Biochemist: The target is a STAS/SEC14 domain-containing protein from Lysobacter: MEVTMQTDVRIAGDTLILRIEGHATLADARAAAFDAVMLCRDRGLRRLLLDFLDAAVEPPPFYVQRIDIVQEWAEAAPDGFSLALAAPEALLRPDRAGLYVASRLGLDAHAFTDRVEADRWLRQVRPEETPHERRPAP

The starting binder is a nanobody: QVQLVESGGGLVQAGGSLRLSCVVSGSTISEANFGWYRQAPGKQRELVAAIFSVGATFYVDSVKGRFTISKDNAKKTVYLQMNSLKPEDTADYFCNLIGGRYSVDSVWGQGTQVTVSS

Co-folded model of the target and the binder:
């Protein structure tokens, strides 16, 4: 059985969900994620779930690439935008600098190794916070 | 300068099929994200389908299973195959570059009219 990159894009409520399964290059996964952010911006959607839990991204991004990717999301994202990345632990480590960069740029982005927790976090967007406050990481 | 030209619309009986084409000039489309939109009389323009640069596709529920978006990078053309057409699909159809760093509203063509008669 060949396991090639397969994608699924859907909207559930006001959340765009991009799921990637199978083997993906970093270039393709990065391009798909950016396209999802752009679709959110174009359609006025304020929540994005990147569900990569069943994806093998090869090679995984280096530390500097992770920072660059988060910066491009932050630059493209609309105001009030929340982004959850659900991915295997191997893809997420060590990504604390990326979360810090996201926070400094006003992008509410968090990473999870569990799809249910990612979805729960996205549904718990807190509109009473001031626009410049940053939420602590879960 | 990027230009988009839609074609393929027309009058068709319910249950019929049409294929819309969007020819892109002034750029390659292999790294671009495109959408087909429609606007019925008195309604807001709505996204119908989108195709990502990597080929991922999105469809609104009302057309899922009936419409197929695709692209041919060599021909610089984005397509919308519309099957099992219904009177409620009657609208002007537009193709557009989704969500560039700069808005490309000037890249909207004149559209192509689809009329589905019962």
């Amino acid at each position: 059985m060949e396991v090639t990159m397969q994608t699924d894009v859907r909207i559930a409520g006001d959340t765009l969900i991009l799921r990637i399964e199978g083997h993906a290059t970093l270039a393709d996964a990065r391009a798909a994620a950016f396209d999802a952010v752009m679709l959110c911006r174009d359609r006025g959607l304020r929540r994005l779930l990147l569900d990569f839990l069943d994806a093998a991204v090869e090679p995984p991004p280096f530390y500097v690439q992770r920072i660059d990717i988060v910066q491009e999301w932050a630059e493209a994202a609309p105001d009030g935008f929340s982004l959850a990345l659900a991915a295997p632990e191997a893809l997420l480590r060590p990504d604390r600098a990326g979360l810090y960069v996201a926070s400094r740029l006003g992008l509410d982005a968090h990473a999870f190794t569990d799809r249910v927790e990612a979805d729960r976090w996205l549904r718990q967007v807190r509109p009473e916070e001031t626009p410049h406050e940053r939420r602590p990481a879960p | 300068q990027v230009q988009l030209v839609e074609s393929g619309g027309g009058l068709v009986q319910a249950g019929g099929s049409l294929r819309l084409s969007c020819v892109v000039s002034g750029s390659t489309i292999s790294e671009a994200n495109f959408g087909w939109y429609r606007q019925a009389p008195g309604k807001q323009r709505e996204l119908v389908a989108a195709i990502f640069s990597v080929g991922a596709t999105f469809y609104v529920d009302s057309v899922k299973g009936r419409f197929t978006i695709s692209k041919d990078n060599a021909k610089k053309t984005v397509y919308l195959q519309m099957n099992s057409l219904k009177p409620e699909d009657t609208a002007d159809y537009f193709c557009n570059l989704i969500g560039g760093r700069y808005s490309v509203d000037s890249v909207w063509g004149q559209g192509t009219q689809v009329t589905v008669s019962s």

Structural biologist: Every structure and binding effect here is computed rather than measured.

Biochemist: Numbering sequentially along each chain, the first trial is p.Phe52Arg + p.Phe58Ile in the binder's CDR2. Phe52 rests against target Val9, Asp35, Ala36 and Leu39, and Phe58 against Val9, Arg10 and Ile11. Is the interaction likely to be reinforced?

Structural biologist: No, likely undermined, and severely. No reliable bound arrangement emerges. Arginine may be a poor match for the largely nonpolar patch under position 52, but the two mutations cannot be separated.

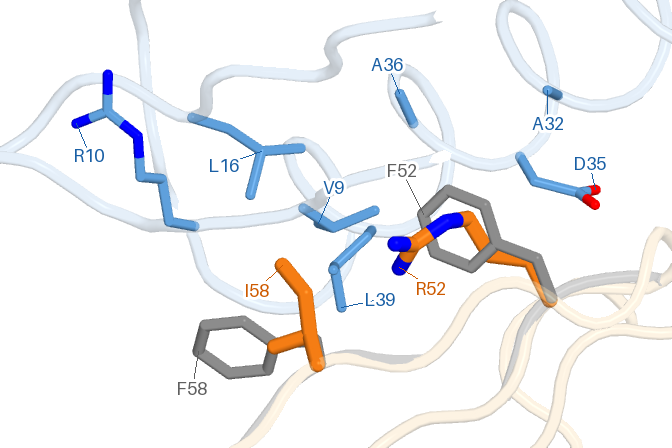
The p.Phe52Arg + p.Phe58Ile variant is overlaid on the earlier pose near target Val9, Arg10, Asp35 and Leu39, with old side chains gray, new ones orange and target residues blue. The close-ups each come from a single predicted structure, whose polar contacts are dashed; the text counts only contacts that most of the models share.

Biochemist: Binder Val54 touches target Met5, Asp28 and Ala32, while Ile98 in CDR3 touches Leu39 and Asp42. What happens to affinity with p.Val54Gln + p.Ile98Pro?

Structural biologist: Predicted affinity falls sharply, and the model cannot place the binder with confidence. Glutamine adds polarity to a small nonpolar contact, and proline constrains the backbone where CDR3 begins. Either could be responsible.

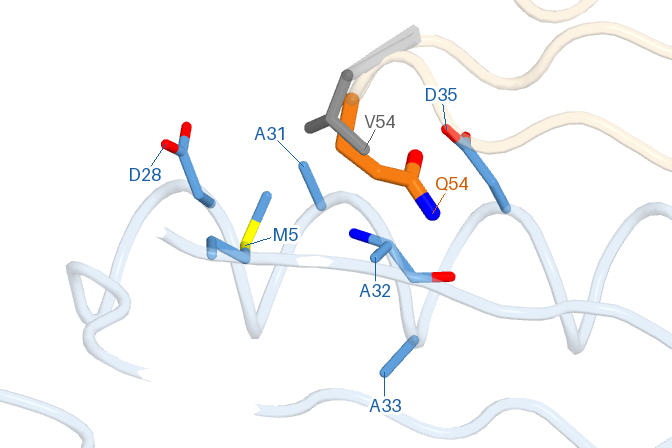
The p.Val54Gln mutation is overlaid on the earlier pose near target Met5, Asp28 and Ala32.

Biochemist: Binder Gly100 only grazes target Met38 and Arg41. How would you classify binding after p.Gly100Ser?

Structural biologist: Greatly increased, in the prediction, so this becomes the best design so far. Serine merely brushes target Phe34 and Met38, but its neighbors gain contacts. Binder Ile98 makes a backbone hydrogen bond to target Arg41, and binder Arg101 settles against Phe34, though near the similarly charged Arg30. Replacing a flexible glycine may favor a loop shape that fits the target helix.

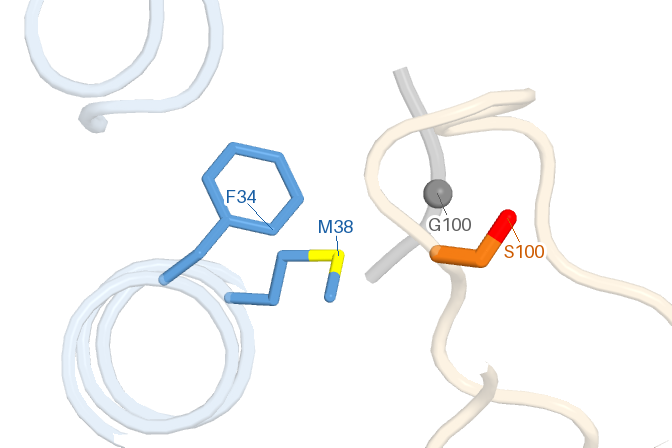
The p.Gly100Ser site is shown near target Phe34 and Met38, with the old binder overlaid on the new pose.

Biochemist: Binder Phe58 lies along the target strand around Val9, and Val104 has a backbone hydrogen bond to target Arg41. Is p.Phe58Thr + p.Val104Leu likely to strengthen the interaction?

Structural biologist: Yes, likely strengthened, and both mutations carry forward. Thr58 touches target Val9 and hydrogen-bonds to its backbone. Leu104 reaches target Phe34, Met38, Glu75 and Ala76. A small polar residue plausibly suits the strand, and a longer hydrophobic one the surface between helices, but neither can take sole credit.

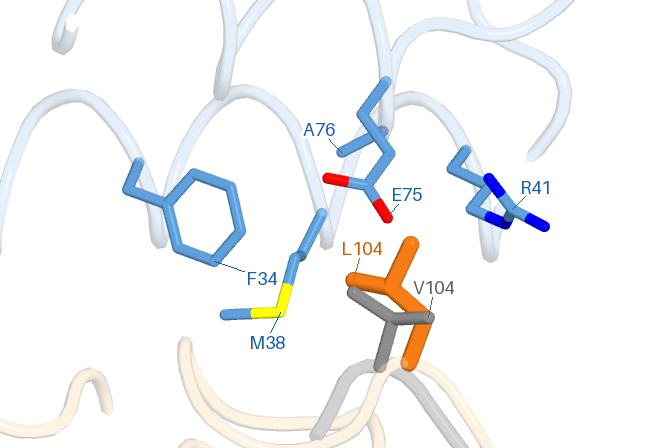
The p.Val104Leu mutation is shown with target Phe34, Met38, Arg41, Glu75 and Ala76.

Biochemist: Binder Ile98 now sits against target Met38, Leu39 and Asp42. What does p.Ile98Leu do to affinity?

Structural biologist: Computed affinity falls. Leucine keeps Leu39 and Asp42 and has a backbone hydrogen bond to target Arg41, but loses Met38. These residues are isomers, so shape probably matters. Isoleucine's branch near the backbone may fit or support the loop better.

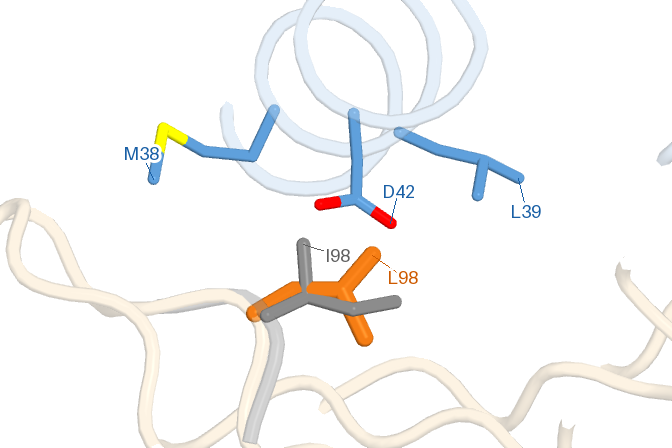
The p.Ile98Leu mutation is shown with target Met38, Leu39 and Asp42.

Biochemist: Binder Phe52 spans target Val9 on the strand and Asp35, Ala36 and Leu39 on the helix. With p.Phe52Trp, is binding increased, decreased or unchanged?

Structural biologist: Greatly decreased, by prediction, with no convincing complex. Tryptophan is also aromatic, so aromaticity alone seems insufficient. Its double ring is probably too bulky for the space between strand and helix.

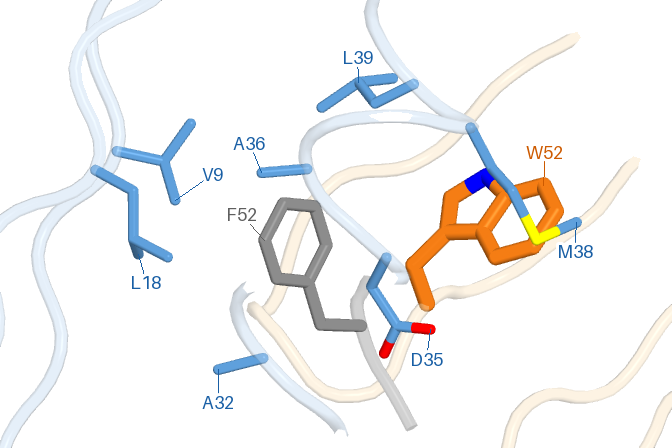
The p.Phe52Trp mutation is shown with target Val9, Leu18, Asp35, Ala36 and Leu39.

Biochemist: In CDR1, binder Asn33 touches target Asp35 and hydrogen-bonds to its backbone. Is the interaction likely to be reinforced by p.Asn33Leu?

Structural biologist: Yes, likely reinforced, giving a new best design so far. Leucine gives up the hydrogen bond but contacts target Asp35, Met38 and Leu39, while binder Ile98 loses touch with Met38. Covering that greasy stretch of helix apparently outweighs the polar bond.

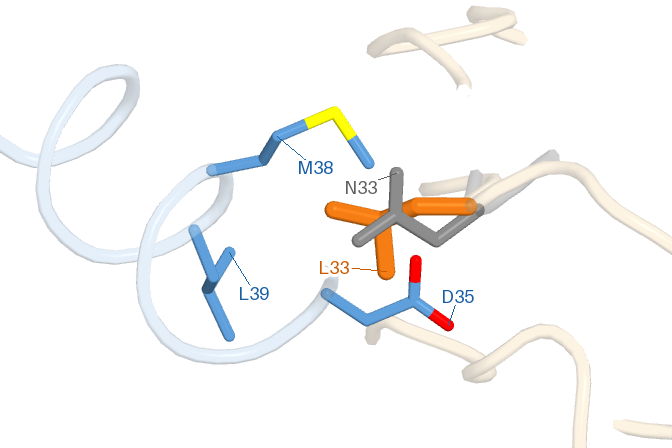
The p.Asn33Leu mutation is shown with target Asp35, Met38 and Leu39.

Biochemist: Binder Thr57 makes only glancing contact with target Val9. What happens to affinity when p.Thr57Arg is introduced?

Structural biologist: Predicted affinity holds steady, so the mutation is not kept. Arginine likewise just skims Val9, suggesting that this side chain points away from the interface. Elsewhere, binder Arg101 is no longer close to target Arg30, without evident benefit.

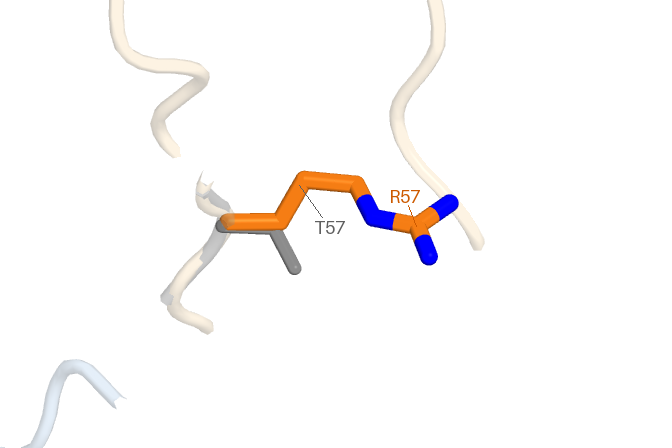
The p.Thr57Arg mutation is shown, with no target residue close enough to draw.

Biochemist: Binder Val54 meets target Met5, Asp28 and Ala32, and Arg101 lies on Phe34 near Arg30. How do you classify p.Val54Ile + p.Arg101Lys?

Structural biologist: Predicted binding is essentially unchanged, and neither is retained. Ile54 keeps Asp28 and Ala32 but loses Met5, and binder Ala56 loses target Thr7. Lys101 stays on Phe34 without the close approach to Arg30. Both mutations seem tolerated, though small effects could cancel.

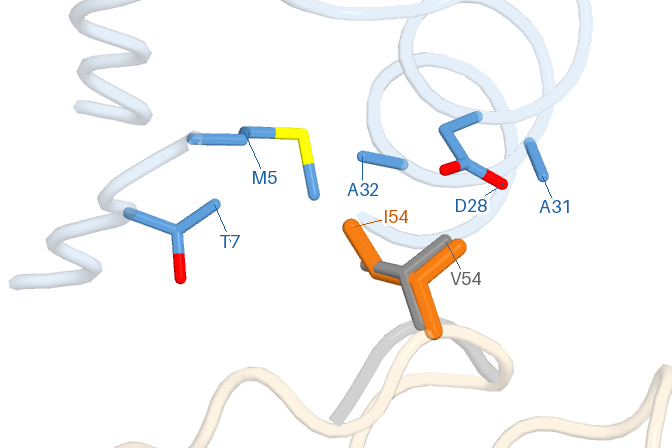
The p.Val54Ile mutation is shown with target Met5, Thr7, Asp28 and Ala32.

Biochemist: From the same spot on target Phe34, beside Arg30, is p.Arg101Tyr likely to reinforce the interaction?

Structural biologist: No, likely left about as it is, so arginine stays. Tyrosine keeps the Phe34 contact and removes the pairing of positive charges. That repulsion may cost little, perhaps because water screens it.

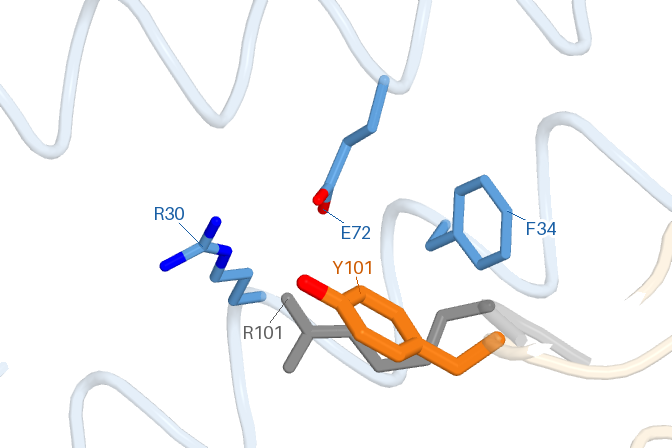
The p.Arg101Tyr mutation is shown with target Arg30, Phe34 and Glu72.

Biochemist: What happens to affinity with p.Arg101Lys alone, starting from those same contacts?

Structural biologist: Modelled affinity holds steady, and the best design so far stands. Lysine also lies against target Phe34 and avoids Arg30. Several long or aromatic side chains can apparently supply that contact. This also suggests that p.Val54Ile was close to neutral.

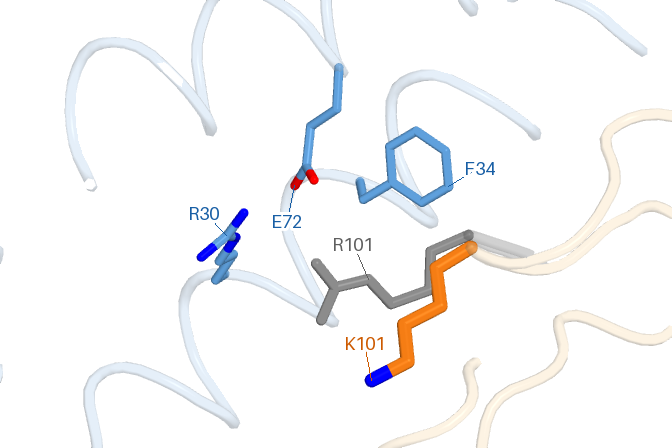
The p.Arg101Lys mutation is shown with target Arg30, Phe34 and Glu72.

Biochemist: Binder Thr57 skims target Val9, and Ile98 now rests on Asp42. How would you classify p.Thr57Ile + p.Ile98Lys?

Structural biologist: Binding is predicted to decrease. Ile57 remains peripheral, while Lys98 touches target Leu39 and forms a salt bridge with Asp42. Binder Leu47 gains Leu39, but Phe52 loses target Ala32, Ala56 loses Thr7, and Leu104 loses Phe34. The salt bridge may come at the expense of the wider fit, although lysine is not tested alone.

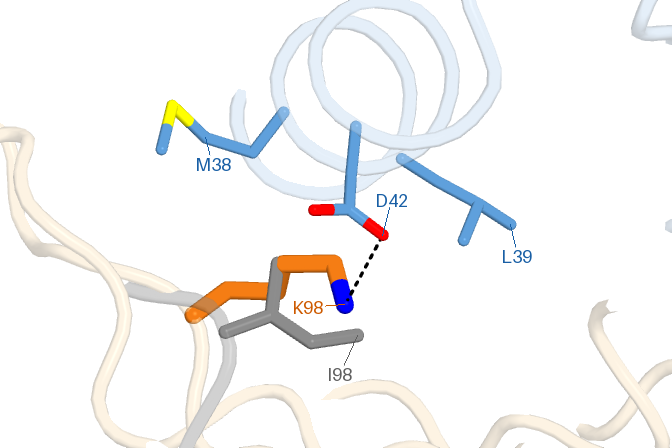
The p.Ile98Lys mutation is shown with target Met38, Leu39 and Asp42.

Biochemist: Binder Phe52 contacts target Val9, Ala32, Asp35, Ala36 and Leu39, with Val54 alongside on Met5, Asp28 and Ala32. Is p.Phe52Tyr + p.Val54Ser likely to reinforce the interaction?

Structural biologist: No, likely weakened drastically, with no dependable binding arrangement. Tyrosine may push a hydroxyl into a tight nonpolar space, while serine offers less hydrophobic surface than valine. Their shares of the loss are unknown.

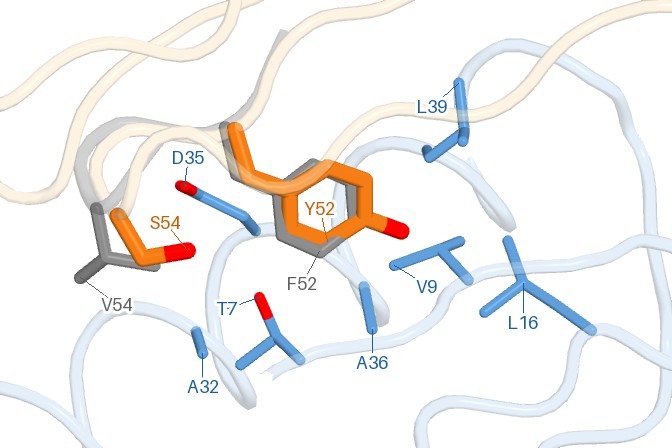
The p.Phe52Tyr + p.Val54Ser variant is overlaid on the earlier pose near target Val9, Ala32, Asp35, Ala36 and Leu39.

Biochemist: Given binder Thr57's marginal contact with target Val9, what does p.Thr57Val do to affinity?

Structural biologist: Computed affinity holds steady, and threonine stays. Valine hardly reaches Val9 either. Since neither charge nor losing the hydroxyl matters much here, this position probably contributes little.

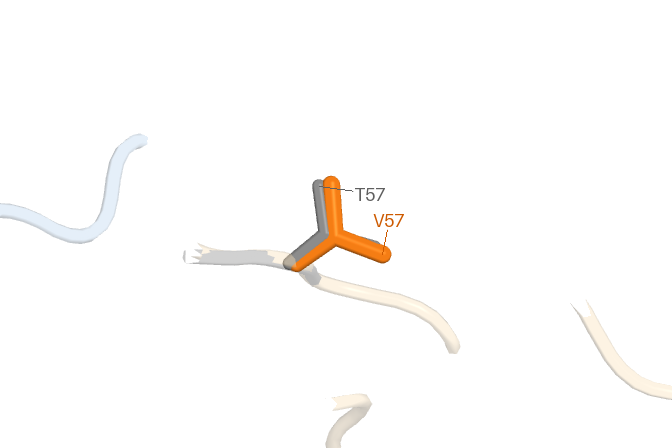
The p.Thr57Val mutation is shown, with no target residue near enough to draw.

Biochemist: Binder Ile98 leans on target Asp42, and Gly99 grazes Met38. With p.Ile98Arg + p.Gly99Asp, is binding increased, decreased or unchanged?

Structural biologist: Decreased, according to the model. Arg98 touches target Met38 and forms a salt bridge with Asp42, but approaches the positive Arg41. Asp99 finds no lasting partner. Binder Tyr37 loses its hydrogen bond to Asp42, and Arg101 leaves target Phe34 and Arg30 as Ser100 moves onto Phe34. Either mutation could be shifting the loop, and again a salt bridge brings no net gain.

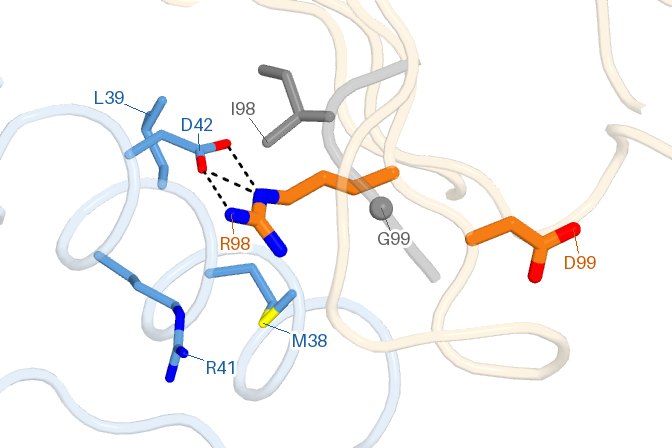
The p.Ile98Arg + p.Gly99Asp mutations are shown with target Met38, Leu39, Arg41 and Asp42.

Biochemist: Which design is best overall?

Structural biologist: The one carrying p.Asn33Leu + p.Phe58Thr + p.Gly100Ser + p.Val104Leu. It is predicted to bind far better than the start, with a confidently modelled interface.

Its sequence is: QVQLVESGGGLVQAGGSLRLSCVVSGSTISEALFGWYRQAPGKQRELVAAIFSVGATTYVDSVKGRFTISKDNAKKTVYLQMNSLKPEDTADYFCNLIGSRYSLDSVWGQGTQVTVSS

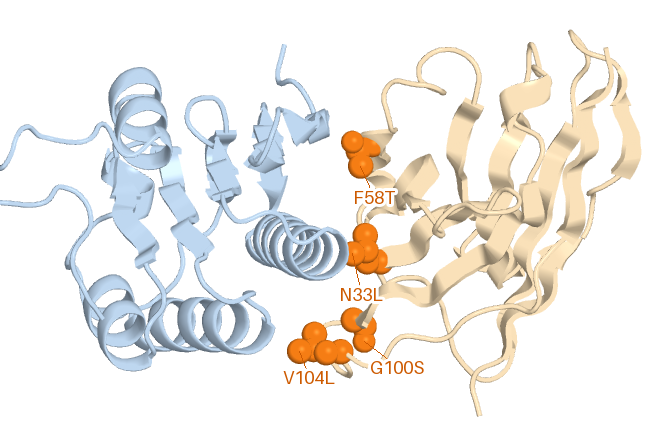
The whole final complex is shown with the target pale blue, the binder pale orange and side chains differing from the start as orange spheres.

Biochemist: What does this target want from a binder?

Structural biologist: The predictions favor close-fitting hydrophobic side chains along the target helix from Ala32 to Leu39. Binder Phe52 sits between that helix and target Val9, Leu33 covers Met38 and Leu39, and Leu104 reaches Phe34 and Ala76. Branched nonpolar residues suit binder positions 54 and 98, and serine beats glycine at 100, probably through loop shape.

Hydrogen bonds complete the modelled fit, from binder Ser53 to target Asp35, Tyr37 to Asp42, and Thr58 to the Val9 backbone. Binder positions 57 and 101 look tolerant but offer no gain with the residues tried.

The predictions argue against a larger ring at binder position 52, and against trading Ile98 for leucine. Less certainly, because those mutations come in pairs, they disfavor polar residues at 52 and 54, and proline or a positive charge at 98, even when that charge pairs with target Asp42.